Interviewer: How does an antibody grip a site where greasy helical side chains sit among positive charges, beside a loop with exposed backbone? The target is large ribosomal subunit protein uL29 from unclassified Candidatus Dependentiae.

Its sequence: MKEKKDLKKLDAVALKQEVDSLRKELFNLRLNKITGQVKDYTQFGKLKVQIARALTFITQQEQAKSQEFENKKS

The starting antibody Fv: VH: QVQLVQSGAEVKKPGSSVKVSCKASGYTFSDFFMSWVRQAPGQGLEYLGIIDPEVLVPNYNEKFKGRVTITADKSTSTAYMELSSLRSEDTAVYYCARIPIGDDGTPDNREVWGQGTMVTVSS VL: DVVMTQSPLSLPVTLGQPASISCRSSQSLLDINGKSSLYWFQQRPGQSPRRLIYKASNRDSGVPDRFSGSGSGTDFTLKISRVEAEDVGVYYCMQLLTAQITFGQGTKLEIK

Modelled complex:
Amino acid sequence: MKEKKDLKKLDAVALKQEVDSLRKELFNLRLNKITGQVKDYTQFGKLKVQIARALTFITQQEQAKSQEFENKKS
Amino acid sequence: QVQLVQSGAEVKKPGSSVKVSCKASGYTFSDFFMSWVRQAPGQGLEYLGIIDPEVLVPNYNEKFKGRVTITADKSTSTAYMELSSLRSEDTAVYYCARIPIGDDGTPDNREVWGQGTMVTVSS
Amino acid sequence: DVVMTQSPLSLPVTLGQPASISCRSSQSLLDINGKSSLYWFQQRPGQSPRRLIYKASNRDSGVPDRFSGSGSGTDFTLKISRVEAEDVGVYYCMQLLTAQITFGQGTKLEIK
């Protein structure tokens, strides 16, 4: 709850940076799993959900840009 | 069956780069880390680095940081290792190996190695 | 880095006799779950390495029961109860407590 960023407030550049940060965090959790350093597995799902949400917002912003471009061409 | 097939042998001159491929089949590529290990003739095993294909994040042996680049392509289930600024000391067989998840020794979670790629660096 | 030290480095053995290989780490390999992150590999001549033992004492699937691992923390042993001709090769210990994976120097097992 307190550690979740509000993804709706981020622009596309900030969203891509957030995805990179979350992927590095997921990498570290997955690495800790293979080295036997994980006790709490609930963080895997939380990180995957947050990455998926951020990617969805990026896609929505890219689709909106494409529609604006097509509208201006005609 | 789980299989790792590596690209063929290479002969390189000092100062050049080499890129070895490792194509995975028989399992979900992004579920396992892929490691790279080399073995100089008559010598022991030396770790180069790993990559998490799920998120495309590598981790390198600090000895090789700056010369080694490890990447993966999910669409072809292929991992790559590139070593730059080659020296004669880099002559070795290079292996990819799938890292098992957790403390499970079952056949589905077994360690699998590629057949090795001989890289020879000579002037 | 965690330094892995094997002894002996050369091990000539008579067929049918036991063999023992020691591996020591420069620091404890105990993970958060109390298991030792120590692995044993066999490399037969001309072949890729093959994992024999995971987490110090567990045999991988298909590994003959004449192979056994023991030890905890910093001191580990691989034993072969009765050496067979197919056991010729080099044996490595490896630690995976961190992503900075390190191997022992290897022990070359030969039939004398």

Designer: Every structure and outcome here is computed, so binding is a prediction, never a measurement. Numbering runs sequentially along each chain. I mark antibody residues heavy or light; the rest are the target's.

Interviewer: Heavy Phe33 lies against target Phe27, Arg30, Leu31 and Ile34, and heavy Val55 against Arg23, Leu26 and Phe27. Assume heavy F33K and V55W are introduced. Is binding predicted to drop?

Designer: Yes, sharply, and no reliable pose emerges. A charge on that greasy patch could be costly, as could tryptophan's bulk.

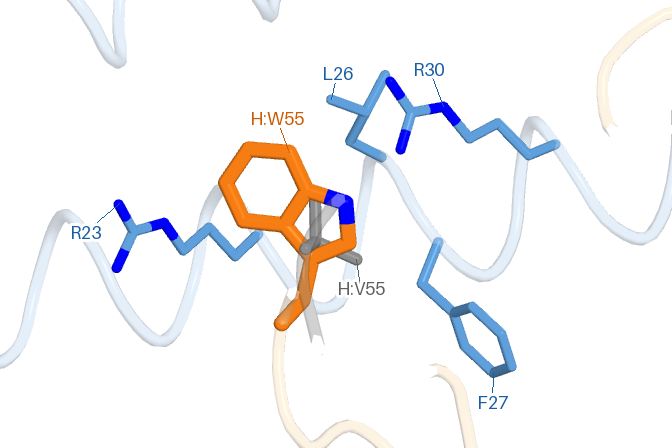
Heavy V55W, old side chain gray and new orange, with target Arg23, Leu26, Phe27 and Arg30 in blue. Only one of the repeated predictions is pictured each time, with dashes for its possible hydrogen bonds; the text counts only contacts that most of the models share.

Interviewer: Heavy Phe32, next to heavy Phe33, only grazes Arg30. Would heavy F32L with F33V be a gain or a loss?

Designer: A predicted loss, with no dependable pose. Valine probably covers less of the helix than the ring does.

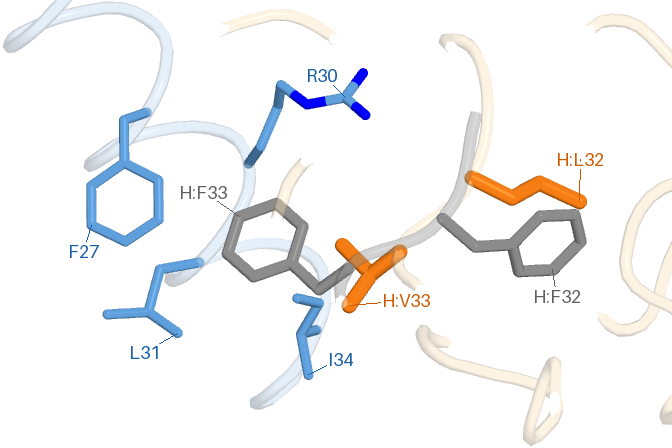
Heavy F32L and F33V beside target Phe27, Arg30, Leu31 and Ile34.

Interviewer: Light Ile32 touches Gln37 and Lys39, with a backbone hydrogen bond to Gln37, and light Ala99 meets Leu31. Do light I32A and A99W strengthen or weaken the complex?

Designer: They are predicted to weaken it, leaving its geometry uncertain. Lost loop packing or crowding near Leu31 could be responsible.

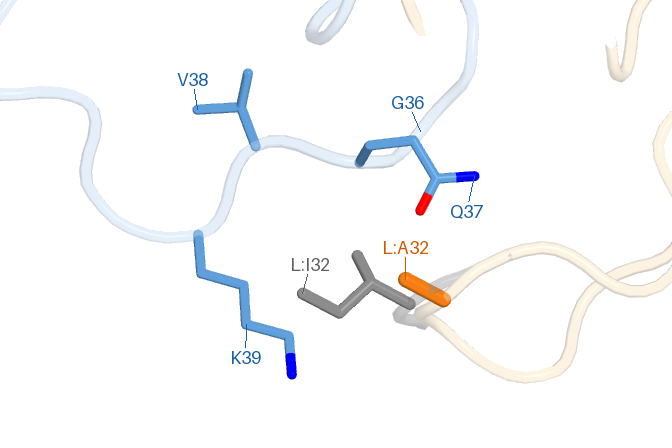
Light I32A beside target Gly36 through Lys39.

Interviewer: Heavy Glu54 rests on Arg30, and light Asn33 hydrogen-bonds to the Gly36 backbone. With heavy E54L and light N33Y, is binding predicted to drop?

Designer: No, it's predicted to rise, making this mutant the running best. Heavy Leu54 still meets Arg30, while light Tyr33 lies on Gly36 and hydrogen-bonds to the Val38 backbone. Tyrosine's reach may help, but neither substitution is isolated.

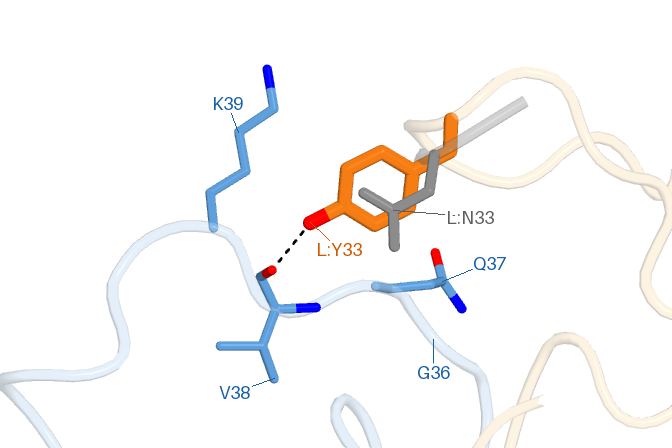
Light N33Y beside target Gly36 through Lys39.

Interviewer: Heavy Asp52 touches Phe27 and forms a salt bridge with Arg30, both also contacted by heavy Phe33. Would heavy F33I with D52E be a gain or a loss?

Designer: A large predicted loss, without a trustworthy pose. Glutamate keeps the charge but may overshoot Arg30, and isoleucine lacks the ring's flat face.

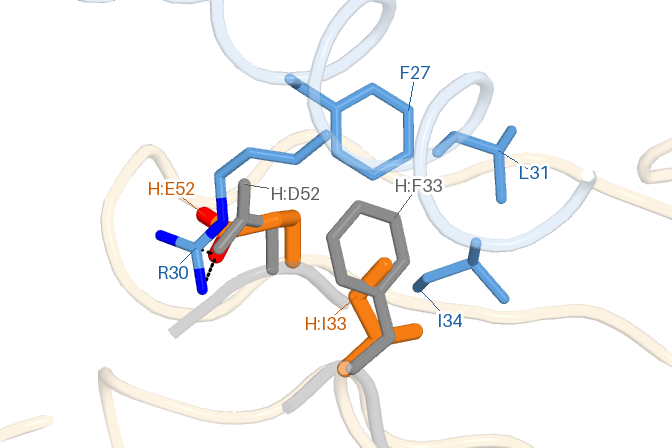
Heavy F33I and D52E beside target Phe27, Arg30, Leu31 and Ile34.

Interviewer: Heavy Leu54 contacts Arg30, and heavy Ile99 contacts Ile34. Do heavy L54F and I99Y strengthen or weaken the complex?

Designer: They weaken the modelled complex. Heavy Phe54 reaches Leu26, Arg30 and Lys48, but heavy Tyr99 only brushes Ile34, and heavy Ile101 leaves Lys33. Those losses may outweigh the added reach.

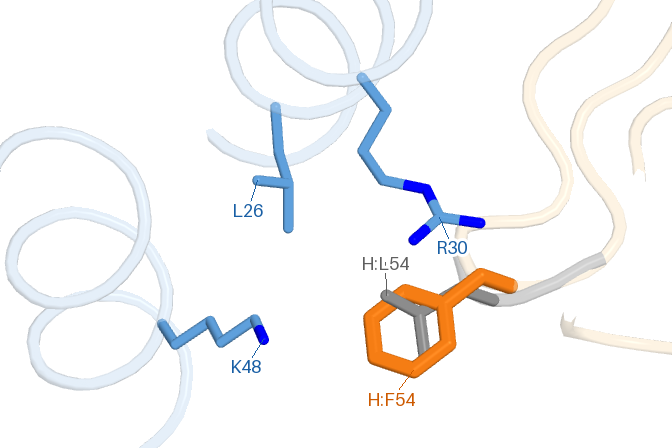
Heavy L54F beside target Leu26, Arg30 and Lys48.

Interviewer: Suppose heavy L54W and light Y33I replace the leucine on Arg30 and the tyrosine on Gly36 and Val38. Is binding predicted to drop?

Designer: Yes, steeply, with no clear pose. Tryptophan may be too large, and isoleucine's side chain cannot hydrogen-bond.

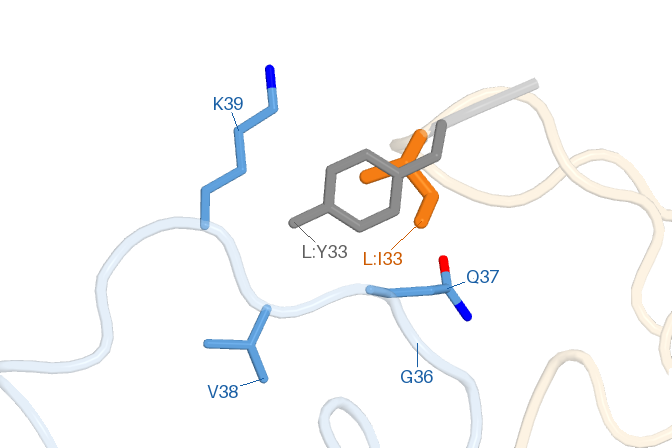
Light Y33I, laid onto the earlier design's pose, beside target Gly36 through Lys39.

Interviewer: Heavy Asp52 pairs with Arg30, and heavy Val55 sits against Arg23, Leu26 and Phe27. Would heavy D52E with V55N be a gain or a loss?

Designer: A large predicted loss, and the placement is unresolved. The longer acid is suspect again, though polar asparagine may also suit that greasy surface poorly.

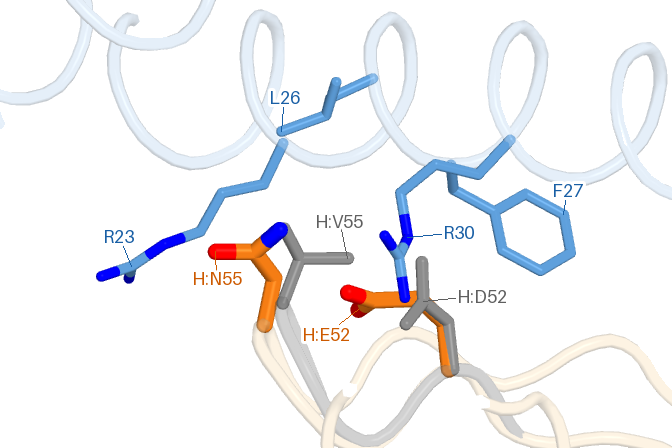
Heavy D52E and V55N, laid onto the earlier design's pose, beside target Arg23, Leu26, Phe27 and Arg30.

Interviewer: Heavy Leu54 leans on Arg30, while light Leu97 skims Thr35 and Gln37. Do heavy L54I and light L97F strengthen or weaken the complex?

Designer: They are predicted to weaken it greatly. Without a reliable pose, contacts cannot explain why.

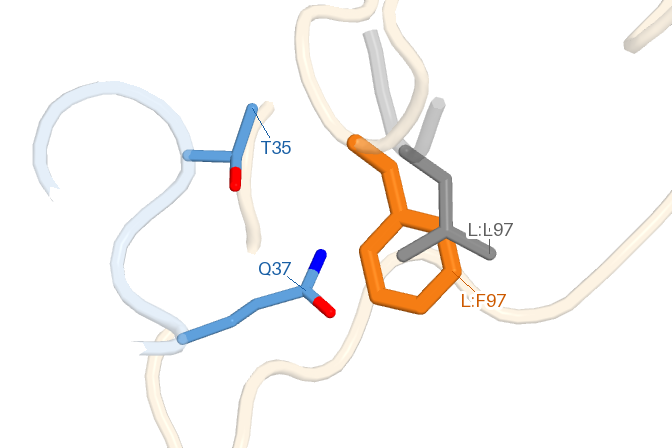
Light L97F beside target Thr35 and Gln37.

Interviewer: Light Asp31 now grazes Thr35, Gly36 and Gln37, and light Tyr33 holds Gly36 and Val38. Given light D31F and Y33G, is binding predicted to drop?

Designer: No, it's predicted to stay about level, so the running best stands. Light Phe31 settles against Thr35, Gly36 and Gln37, light Gly33 makes no lasting contact, and light Ile32 loses its packing against Gln37. One ring may compensate for the other.

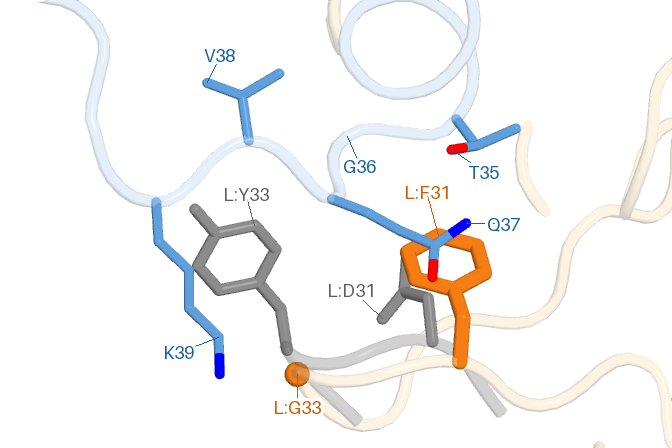
Light D31F and Y33G beside target Thr35 through Lys39.

Interviewer: Heavy Arg110 has no consistent target contact, while light Ile32 touches Gln37 and Lys39. Would heavy R110I with light I32S be a gain or a loss?

Designer: A large predicted loss, with no settled pose. Serine may give up loop packing, and the heavy substitution might disturb the antibody's own shape.

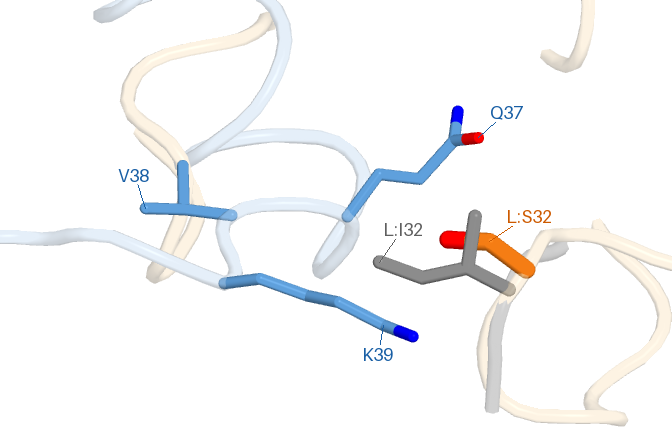
Light I32S, laid onto the earlier design's pose, beside target Gln37, Val38 and Lys39.

Interviewer: Heavy Val55 meets Arg23, Leu26 and Phe27, and light Leu96 now meets Ile34. Do heavy V55A and light L96F strengthen or weaken the complex?

Designer: They strengthen it in the prediction, and both carry forward. Light Phe96 spans Leu31, Ile34 and Thr35, while heavy Ala55 keeps Leu26 and Phe27. Heavy Leu54 gains Leu26 and Phe44, and light Ile32 adds a backbone hydrogen bond with Gly36, though heavy Ile101 leaves Lys33. Trimming one side and filling the other may seat the helix better.

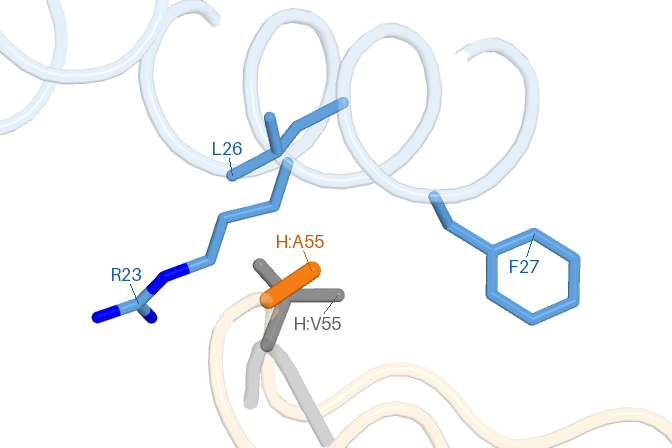
Heavy V55A beside target Arg23, Leu26 and Phe27.

Interviewer: Light Asp31 now rests on Gly36, and light Ser37 just reaches Thr35. Assume light D31N and S37N. Is binding predicted to drop?

Designer: No, it's predicted to rise, giving a new running best. Light Asn31 keeps Gly36, and light Asn37 hydrogen-bonds to the Thr35 backbone. Light Ile32 regains its backbone bond to Gln37, while light Ala99 loses Leu31. The added hydrogen bonds plausibly account for the pair's advantage.

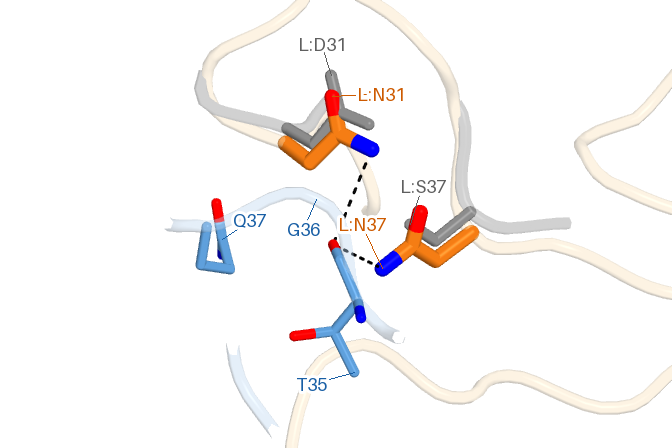
Light D31N and S37N beside target Thr35, Gly36 and Gln37.

Interviewer: Heavy Ile50 touches Phe27, and heavy Ala55 touches Leu26 and Phe27. Would heavy I50W with A55M be a gain or a loss?

Designer: A large predicted loss, despite new contacts. Heavy Trp50 adds Leu31, heavy Met55 adds Arg23 and Arg30, and heavy Ile101 and Gly102 engage the Lys33–Ile34 stretch. But heavy Leu54 loses Leu26 and Phe44, and heavy Val57 loses Arg23. The bulk may shift the helix into a poorer fit.

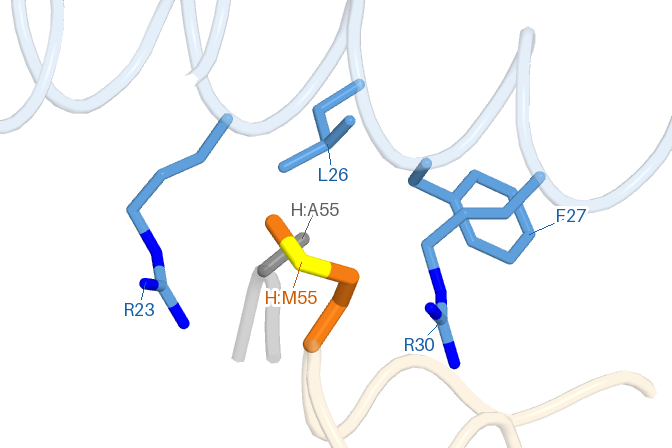
Heavy A55M beside target Arg23, Leu26, Phe27 and Arg30.

Interviewer: Heavy Val57 contacts Arg23 and Phe27, and light Ile32 lies along Gln37, Val38 and Lys39. Do heavy V57A and light I32L strengthen or weaken the complex?

Designer: They weaken the computed complex. Heavy Ala57 loses Arg23, which heavy Leu56 picks up. Light Leu32 keeps the backbone bonds but releases Val38 and Lys39, suggesting that shape matters even between isomers.

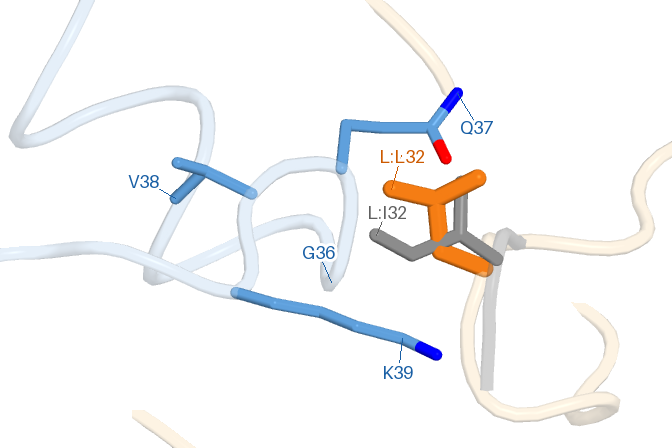
Light I32L beside target Gly36 through Lys39.

Interviewer: Heavy Asp52 bridges to Arg30, and light Tyr33 engages Gly36, Val38 and Lys39. With heavy D52K and light Y33A, is binding predicted to drop?

Designer: Yes, severely, and no credible pose remains. Lysine likely repels Arg30, and alanine cannot reach as far along the loop.

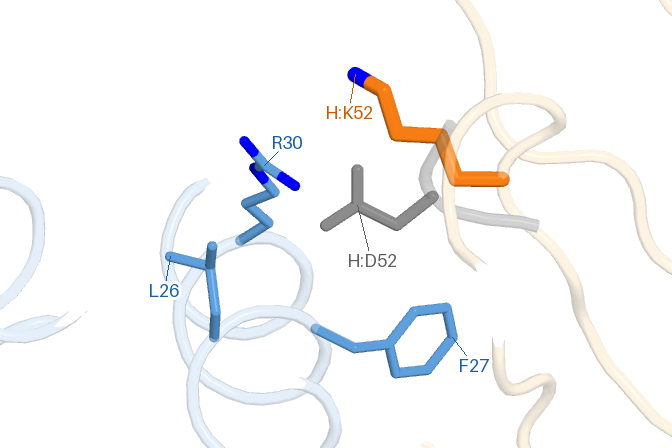
Heavy D52K beside target Leu26, Phe27 and Arg30.

Interviewer: Which design ranks best overall?

Designer: The one carrying heavy E54L and V55A with light D31N, N33Y, S37N and L96F. Its predicted binding is far better than the start's, with moderate confidence in the interface.

Its sequence: VH: QVQLVQSGAEVKKPGSSVKVSCKASGYTFSDFFMSWVRQAPGQGLEYLGIIDPLALVPNYNEKFKGRVTITADKSTSTAYMELSSLRSEDTAVYYCARIPIGDDGTPDNREVWGQGTMVTVSS VL: DVVMTQSPLSLPVTLGQPASISCRSSQSLLNIYGKSNLYWFQQRPGQSPRRLIYKASNRDSGVPDRFSGSGSGTDFTLKISRVEAEDVGVYYCMQFLTAQITFGQGTKLEIK

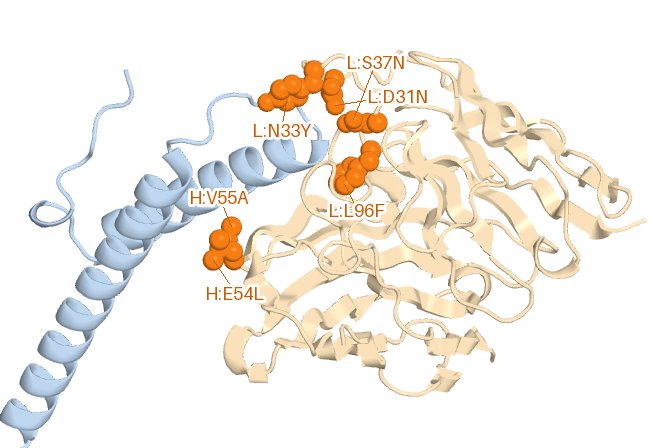
The whole final complex, target pale blue and binder pale orange, with side chains changed from the start as orange spheres.

Interviewer: What does this target want from a binder?

Designer: On the helix, the predictions favor hydrophobic cover from heavy Phe33, Leu54, Val57 and Ile99 and light Phe96, with a short acid at heavy 52 for Arg30 and a small side chain at heavy 55. Toward the loop, they favor light Ile32 for packing, and light Tyr33 and Asn37 for hydrogen bonds to the target's backbone.

The substitutions come in pairs, so each preference is an inference. Still, the predictions argue against removing the ring at heavy 33, lengthening or reversing the acid at heavy 52, replacing light Ile32, or adding bulk at heavy 50, 54 and 55.